The target is SirA-like protein, from Bacteria candidate phyla.

Target sequence: MGTVHVDCSGLKYPLPVLRIAIYVPDMKPGDVMEVNADCDNFDKDLKEWCGHTGKKLISCRNESGEYKAKIQF

Starting nanobody, numbered sequentially along the chain: QVQLQESGGGLVQAGSSLRLACAATGSISGITAMGWYRQAPGKQRGMVAIIASEGEALYADSVKGRFTISRDNAKNTVYLQMNSLKPEDTATYYCHAIDLRRGGRLGGDDQYWGQGTQVTVSS

All structures and binding effects here are predicted by computer, not measured in a laboratory.

Q: In the binder's CDR3 loop, Ile98 touches target Leu15, while Arg105 touches target Gly10 and makes a backbone hydrogen bond with Ser9. What does Ile98→Leu/Arg105→Pro do?

A: Computed binding goes up, and this variant becomes the parent for further substitutions. Leu98 still meets Leu15, and Pro105 gives up the hydrogen bond but rests against Ser9 and Gly10. Proline may stiffen the loop usefully, though either substitution could be responsible.

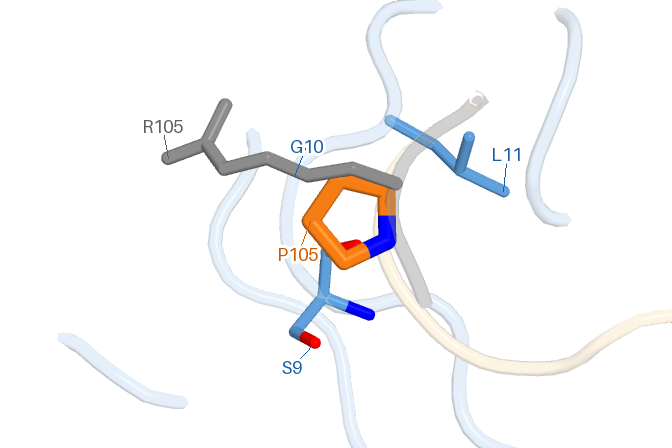
Arg105→Pro near target Ser9, Gly10 and Leu11, with the old side chain gray, the new one orange and target residues blue. Each close-up shows one of several predicted models, with close polar atoms joined by dashes; only those that persist from model to model count as bonds in the text.

Q: Binder Tyr59, in CDR2, only grazes target Tyr13. What happens with Tyr59→Phe?

A: The substitution is predicted to be harmless, and the parent stays. Phe59 is just as peripheral, so the hydroxyl probably contributes little.

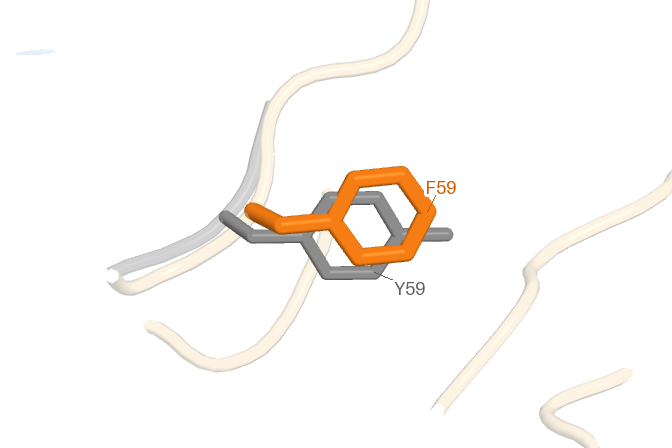
Tyr59→Phe, with no target residue close enough to draw.

Q: Binder Ile50, also in CDR2, lies against target Leu18. How does Ile50→Pro fare?

A: Predicted affinity holds steady, so Ile50 remains. Pro50 touches target Pro14 and Leu18, apparently an even trade of nonpolar contacts.

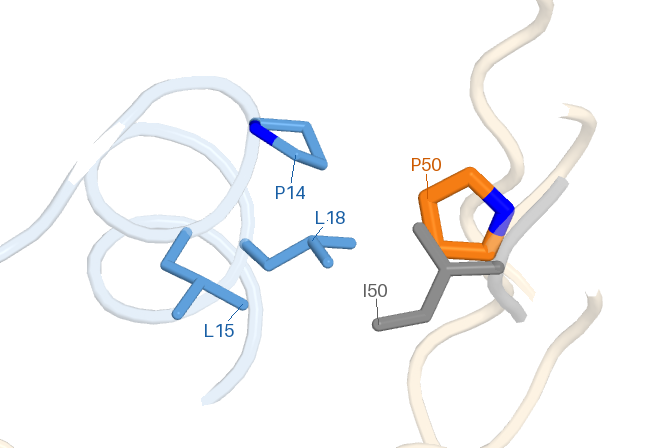
Ile50→Pro beside target Pro14, Leu15 and Leu18.

Q: In CDR3, binder Leu106 touches target Leu11. What about Leu106→Ile?

A: Computed binding is about the same, and the parent is kept. Ile106 also meets Leu11, plausibly because it is similar in size and equally greasy.

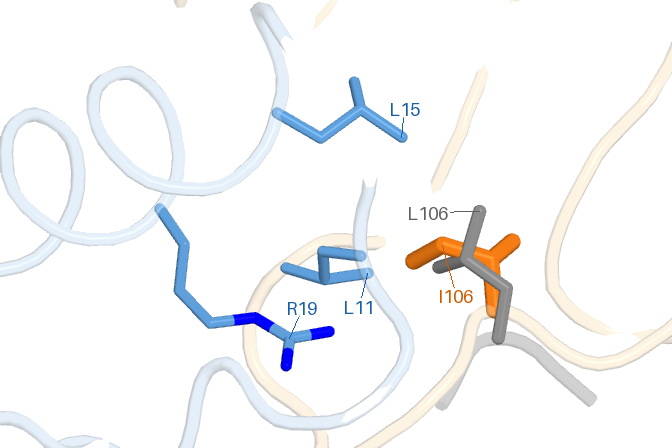
Leu106→Ile near target Leu11, Leu15 and Arg19.

Q: Binder Gly103 brushes target Asp7 and Arg19, and binder Pro105 rests on target Ser9 and Gly10. What does Gly103→Arg/Pro105→Asn do?

A: Predicted affinity falls, and the variant is dropped. Arg103 only skims Arg19, Asn105 keeps just Gly10, and binder Gly104 loses its hydrogen bonds to Asp7. Either substitution may have shifted the loop.

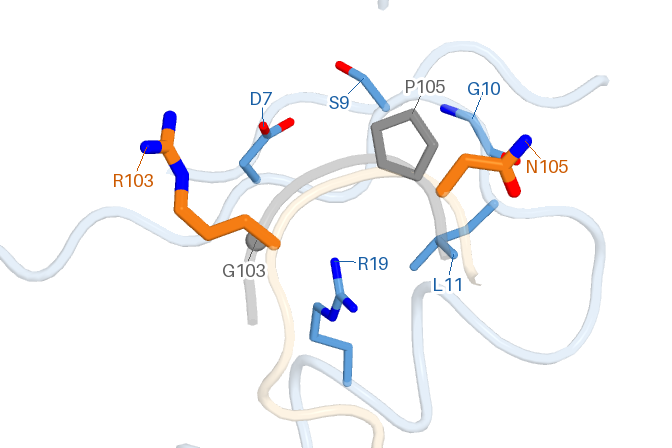
Gly103→Arg/Pro105→Asn with target Asp7, Ser9, Gly10 and Arg19.

Q: What if only binder Pro105, against target Ser9 and Gly10, changes, as in Pro105→Leu?

A: This is predicted to be harmful, so proline stays. Leu105 touches only Gly10, and binder Gly104 again loses its bonds to target Asp7. Proline's ring restricts the backbone, which likely helps position its neighbor.

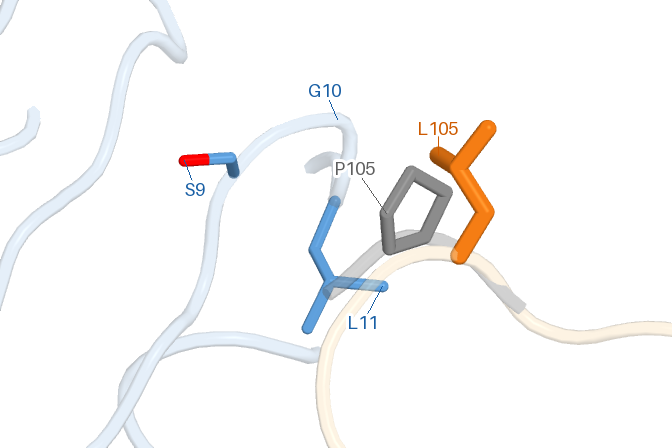
Pro105→Leu beside target Ser9, Gly10 and Leu11.

Q: Binder Arg101 hydrogen-bonds with target Ile22 and Tyr23 and forms a salt bridge with Asp26, while binder Leu106 touches target Leu11. How does Arg101→Lys/Leu106→Asn fare?

A: Computed binding goes down sharply, and the parent stays. The variant has no reliable binding position, so contacts cannot explain the loss. Lysine's shorter reach or a polar asparagine beside Leu11 could be to blame.

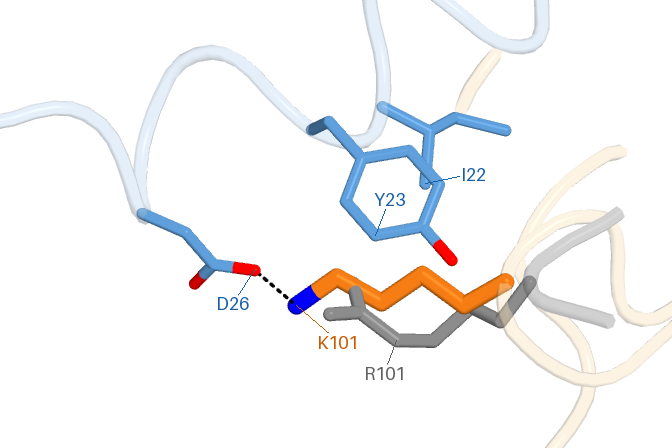
Arg101→Lys near target Ile22, Tyr23 and Asp26.

Q: Binder Gly103 has no side chain and makes only glancing contact with target Asp7 and Arg19. What comes of Gly103→Gln?

A: Predicted affinity rises, making this the new parent. Gln103 lies against target Val6 and Asp7, and hydrogen-bonds to the backbone of His5 and Asp7 and to Tyr23. Its amide can both donate and accept hydrogen bonds, which seems to suit this spot between strand and helix. That apparently outweighs binder Leu100 losing its packing against Arg19 and binder Gly104 losing a bond to Asp7.

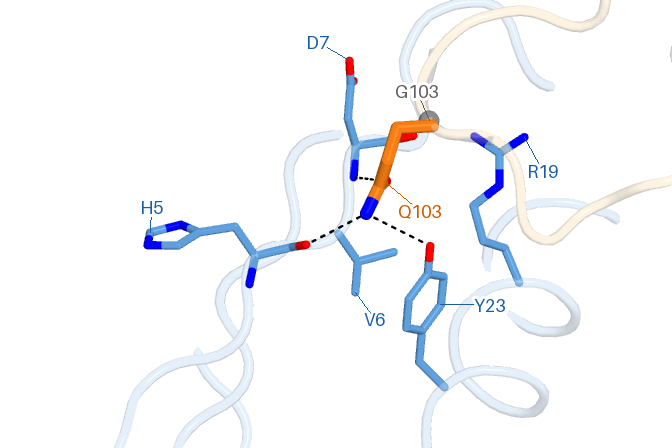
Gly103→Gln among target His5, Val6, Asp7, Arg19 and Tyr23.

Q: Binder Leu100 sits against target Leu15, Leu18 and Ile22, its backbone bonded to Arg19. What does Leu100→Gln do?

A: It is predicted to be very harmful and is discarded. No dependable complex emerges. A polar amide is probably a poor match for this hydrophobic helix face.

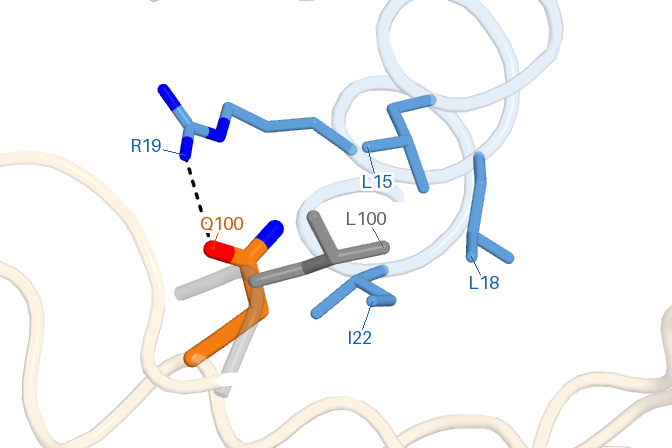
Leu100→Gln with target Leu15, Leu18, Arg19 and Ile22.

Q: In CDR2, binder Glu56 touches target Ala21 and hydrogen-bonds to Trp49. What follows from reversing the charge with Glu56→Arg?

A: Computed binding hardly moves, and Glu56 is retained. Arg56 merely grazes target Trp49 and Thr53, suggesting that the original hydrogen bond matters little.

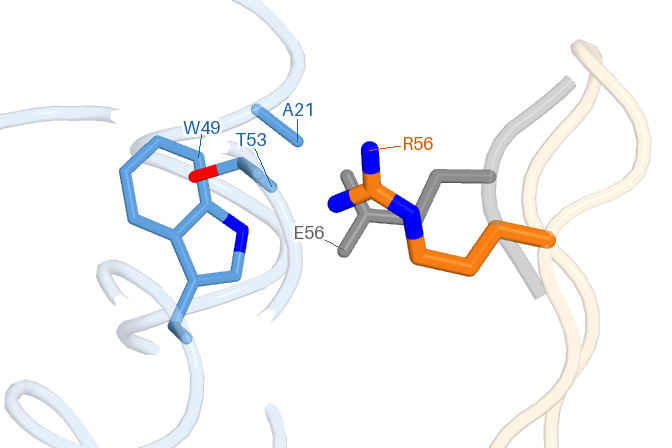
Glu56→Arg near target Ala21, Trp49 and Thr53.

Q: Binder Gln103 engages target His5, Val6, Asp7 and Tyr23. What about Gln103→Ala?

A: Predicted affinity falls, so glutamine stays. Ala103 touches only Asp7. A methyl group cannot supply the amide's reach or hydrogen bonds, which likely explains the loss.

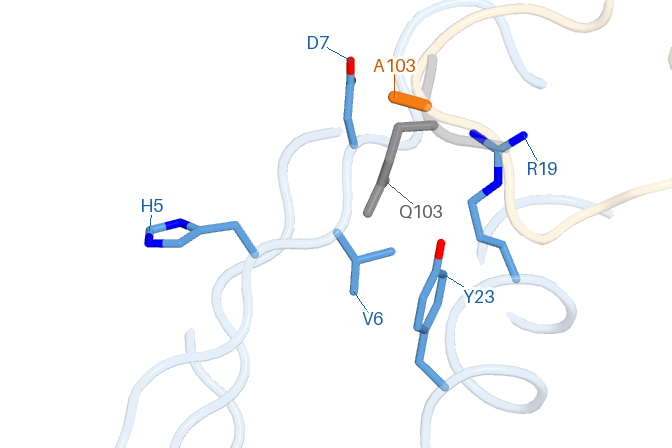
Gln103→Ala among target His5, Val6, Asp7 and Tyr23.

Q: Binder Ile50 still touches target Leu18. How does Ile50→Val fare?

A: It is predicted to be harmless, with no change of parent. Like proline, valine contacts target Pro14 and Leu18, so the position seems to accept several compact nonpolar shapes.

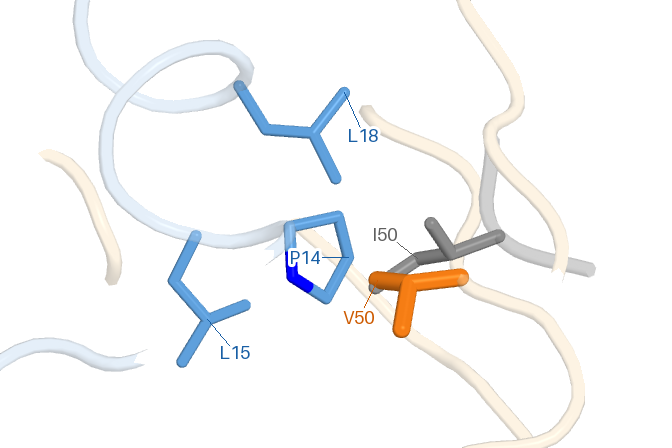
Ile50→Val beside target Pro14, Leu15 and Leu18.

Q: Binder Leu106 rests on target Leu11. What happens with Leu106→Phe?

A: Computed binding goes down, and leucine is kept. Phe106 reaches target Leu15 as well as Leu11, so the contacts alone don't explain this. Since isoleucine is tolerated, the ring may simply be too bulky.

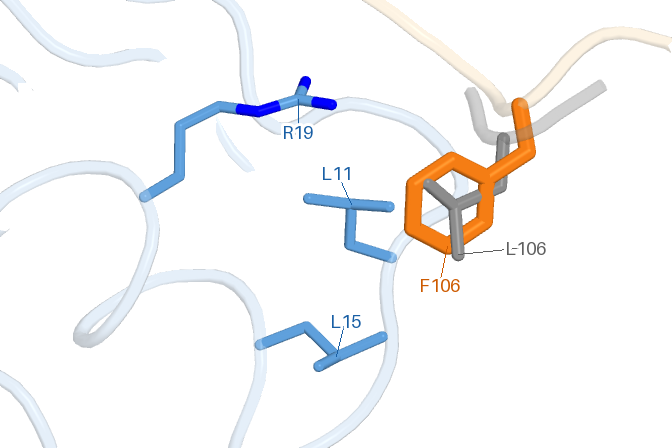
Leu106→Phe near target Leu11, Leu15 and Arg19.

Q: The backbone of binder Arg102 bonds to target Arg19, and binder Pro105 touches target Ser9 and Gly10. What does Arg102→Trp/Pro105→Ser do?

A: The pair is predicted to be harmful and is set aside. Trp102 keeps the backbone bond, and Ser105 touches Gly10 and bonds to Ser9's backbone, but binder Arg101 no longer leans on target Tyr23. Losing proline's rigidity is a plausible cause, though tryptophan may contribute.

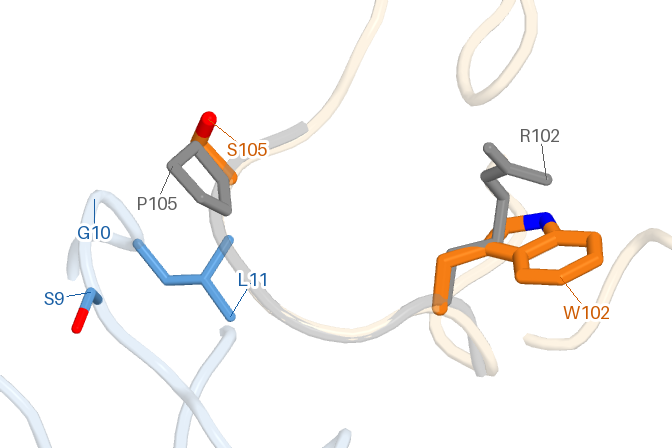
Arg102→Trp/Pro105→Ser with target Ser9, Gly10 and Leu11.

Q: Binder Leu100 contacts target Leu15, Leu18 and Ile22, and both it and binder Arg102 make backbone bonds to target Arg19. What about Leu100→Gln/Arg102→Tyr?

A: Predicted affinity falls steeply, leaving the parent in place. The variant cannot be placed on the target with confidence. Leu100→Gln does this alone, so we learn little about tyrosine.

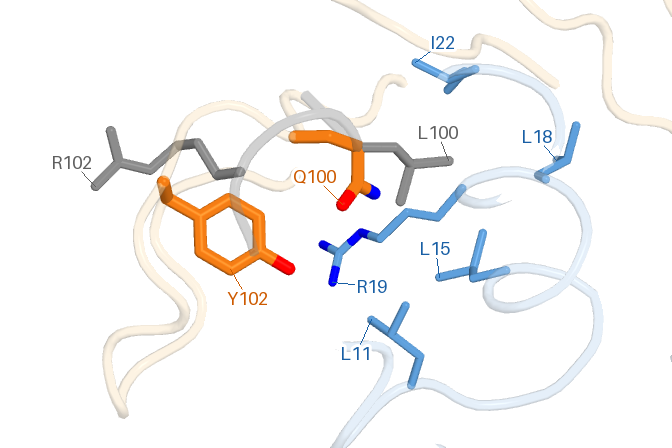
Leu100→Gln/Arg102→Tyr laid onto the parent's pose, with target Leu15, Leu18, Arg19 and Ile22.

Q: Binder Gln103 bonds to target His5, Asp7 and Tyr23, and binder Pro105 meets target Ser9 and Gly10. What comes of restoring the starting residues with Gln103→Gly/Pro105→Arg?

A: Computed binding goes down, and the parent stands. Arg105 regains its backbone bond with Ser9, but Gly103 only brushes target Asp7 and Arg19. Neighboring residues recover some contacts, apparently too little to compensate.

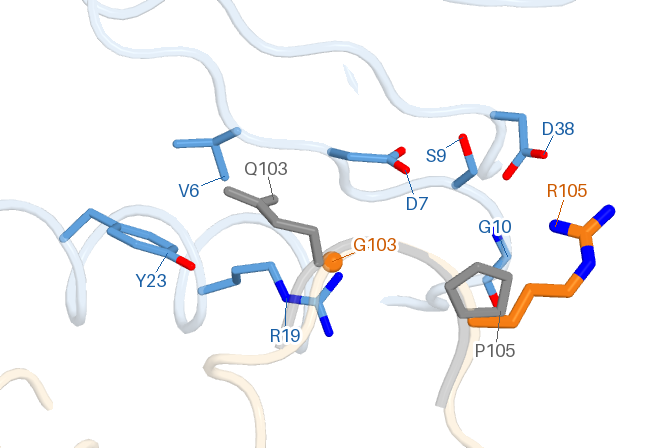
Gln103→Gly/Pro105→Arg near target Val6, Asp7, Ser9, Gly10 and Tyr23.

Q: Binder Arg101 contacts target Ile22 and Tyr23 and pairs with Asp26, while binder Gln103 links the target's strand to Tyr23. How does Arg101→Leu/Gln103→Gly fare?

A: It is predicted to be severely harmful and is rejected. No trustworthy arrangement remains to inspect. Earlier designs dock with Gly103, which casts suspicion on losing arginine's charge and reach, but that substitution is not tested alone.

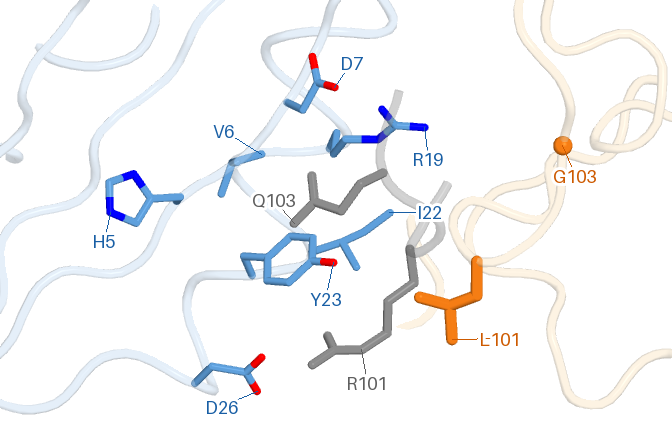
Arg101→Leu/Gln103→Gly laid onto the parent's pose, with target His5, Asp7, Ile22, Tyr23 and Asp26.

Q: The backbone of binder Gly104 hydrogen-bonds to target Asp7 and Arg19. What does Gly104→Asn do?

A: Predicted affinity falls, so glycine stays. Asn104 makes no lasting target contact, and binder Gln103 loses hold of target His5 and Val6. This close approach probably depends on glycine's small size or backbone freedom.

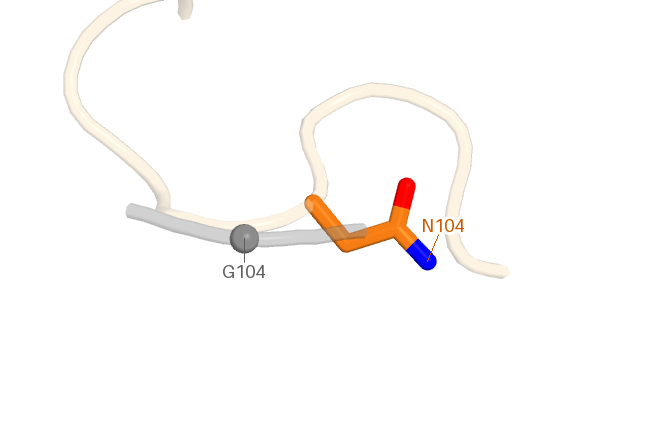
Gly104→Asn with the parent laid onto the new pose and no target residue close enough to draw.

Q: In CDR2, binder Leu58 touches target Pro14 and Leu18. What happens with Leu58→Phe?

A: The substitution is predicted to be helpful and is carried forward. Phe58 keeps both contacts and adds target Val17. The broader ring likely covers this hydrophobic patch better, even though binder Ile50, Leu100 and Arg101 each lose some packing.

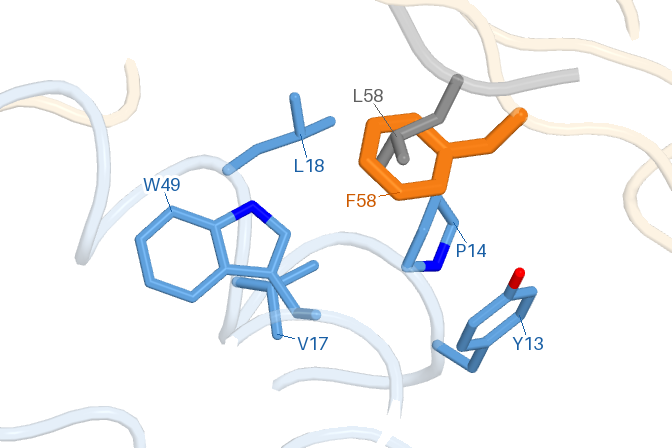
Leu58→Phe with target Tyr13, Pro14, Val17, Leu18 and Trp49.

The best design overall carries Leu58→Phe/Ile98→Leu/Gly103→Gln/Arg105→Pro. Its computed binding is far better than the starting nanobody's, and its interface is predicted with confidence.

Final sequence: QVQLQESGGGLVQAGSSLRLACAATGSISGITAMGWYRQAPGKQRGMVAIIASEGEAFYADSVKGRFTISRDNAKNTVYLQMNSLKPEDTATYYCHALDLRRQGPLGGDDQYWGQGTQVTVSS

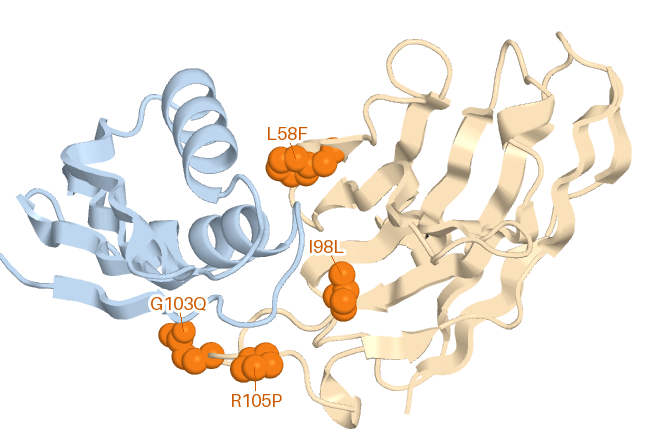
The final complex, with the target pale blue, the binder pale orange and side chains that differ from the start as orange spheres.

The predictions favor a binder that covers the target's hydrophobic helix face and hydrogen-bonds to the nearby strand. On the hydrophobic side, they favor an aromatic ring at binder position 58 against target Pro14, Val17 and Leu18, leucine at 100 against target Leu15 and Leu18, and leucine or isoleucine at 106 against target Leu11. Along the strand and the loop after it, they favor binder Gln103 for its amide, Gly104 for close backbone contact and Pro105, probably for rigidity. Binder Arg101, beside target Ile22 and Tyr23, looks worth keeping, though the evidence comes only from paired substitutions.

Binder positions 50, 56 and 59 tolerate the substitutions tried. The changes to avoid, according to the predictions, are a polar side chain at 100, a tiny one at 103, a bulky ring at 106, and replacing Gly104 or Pro105.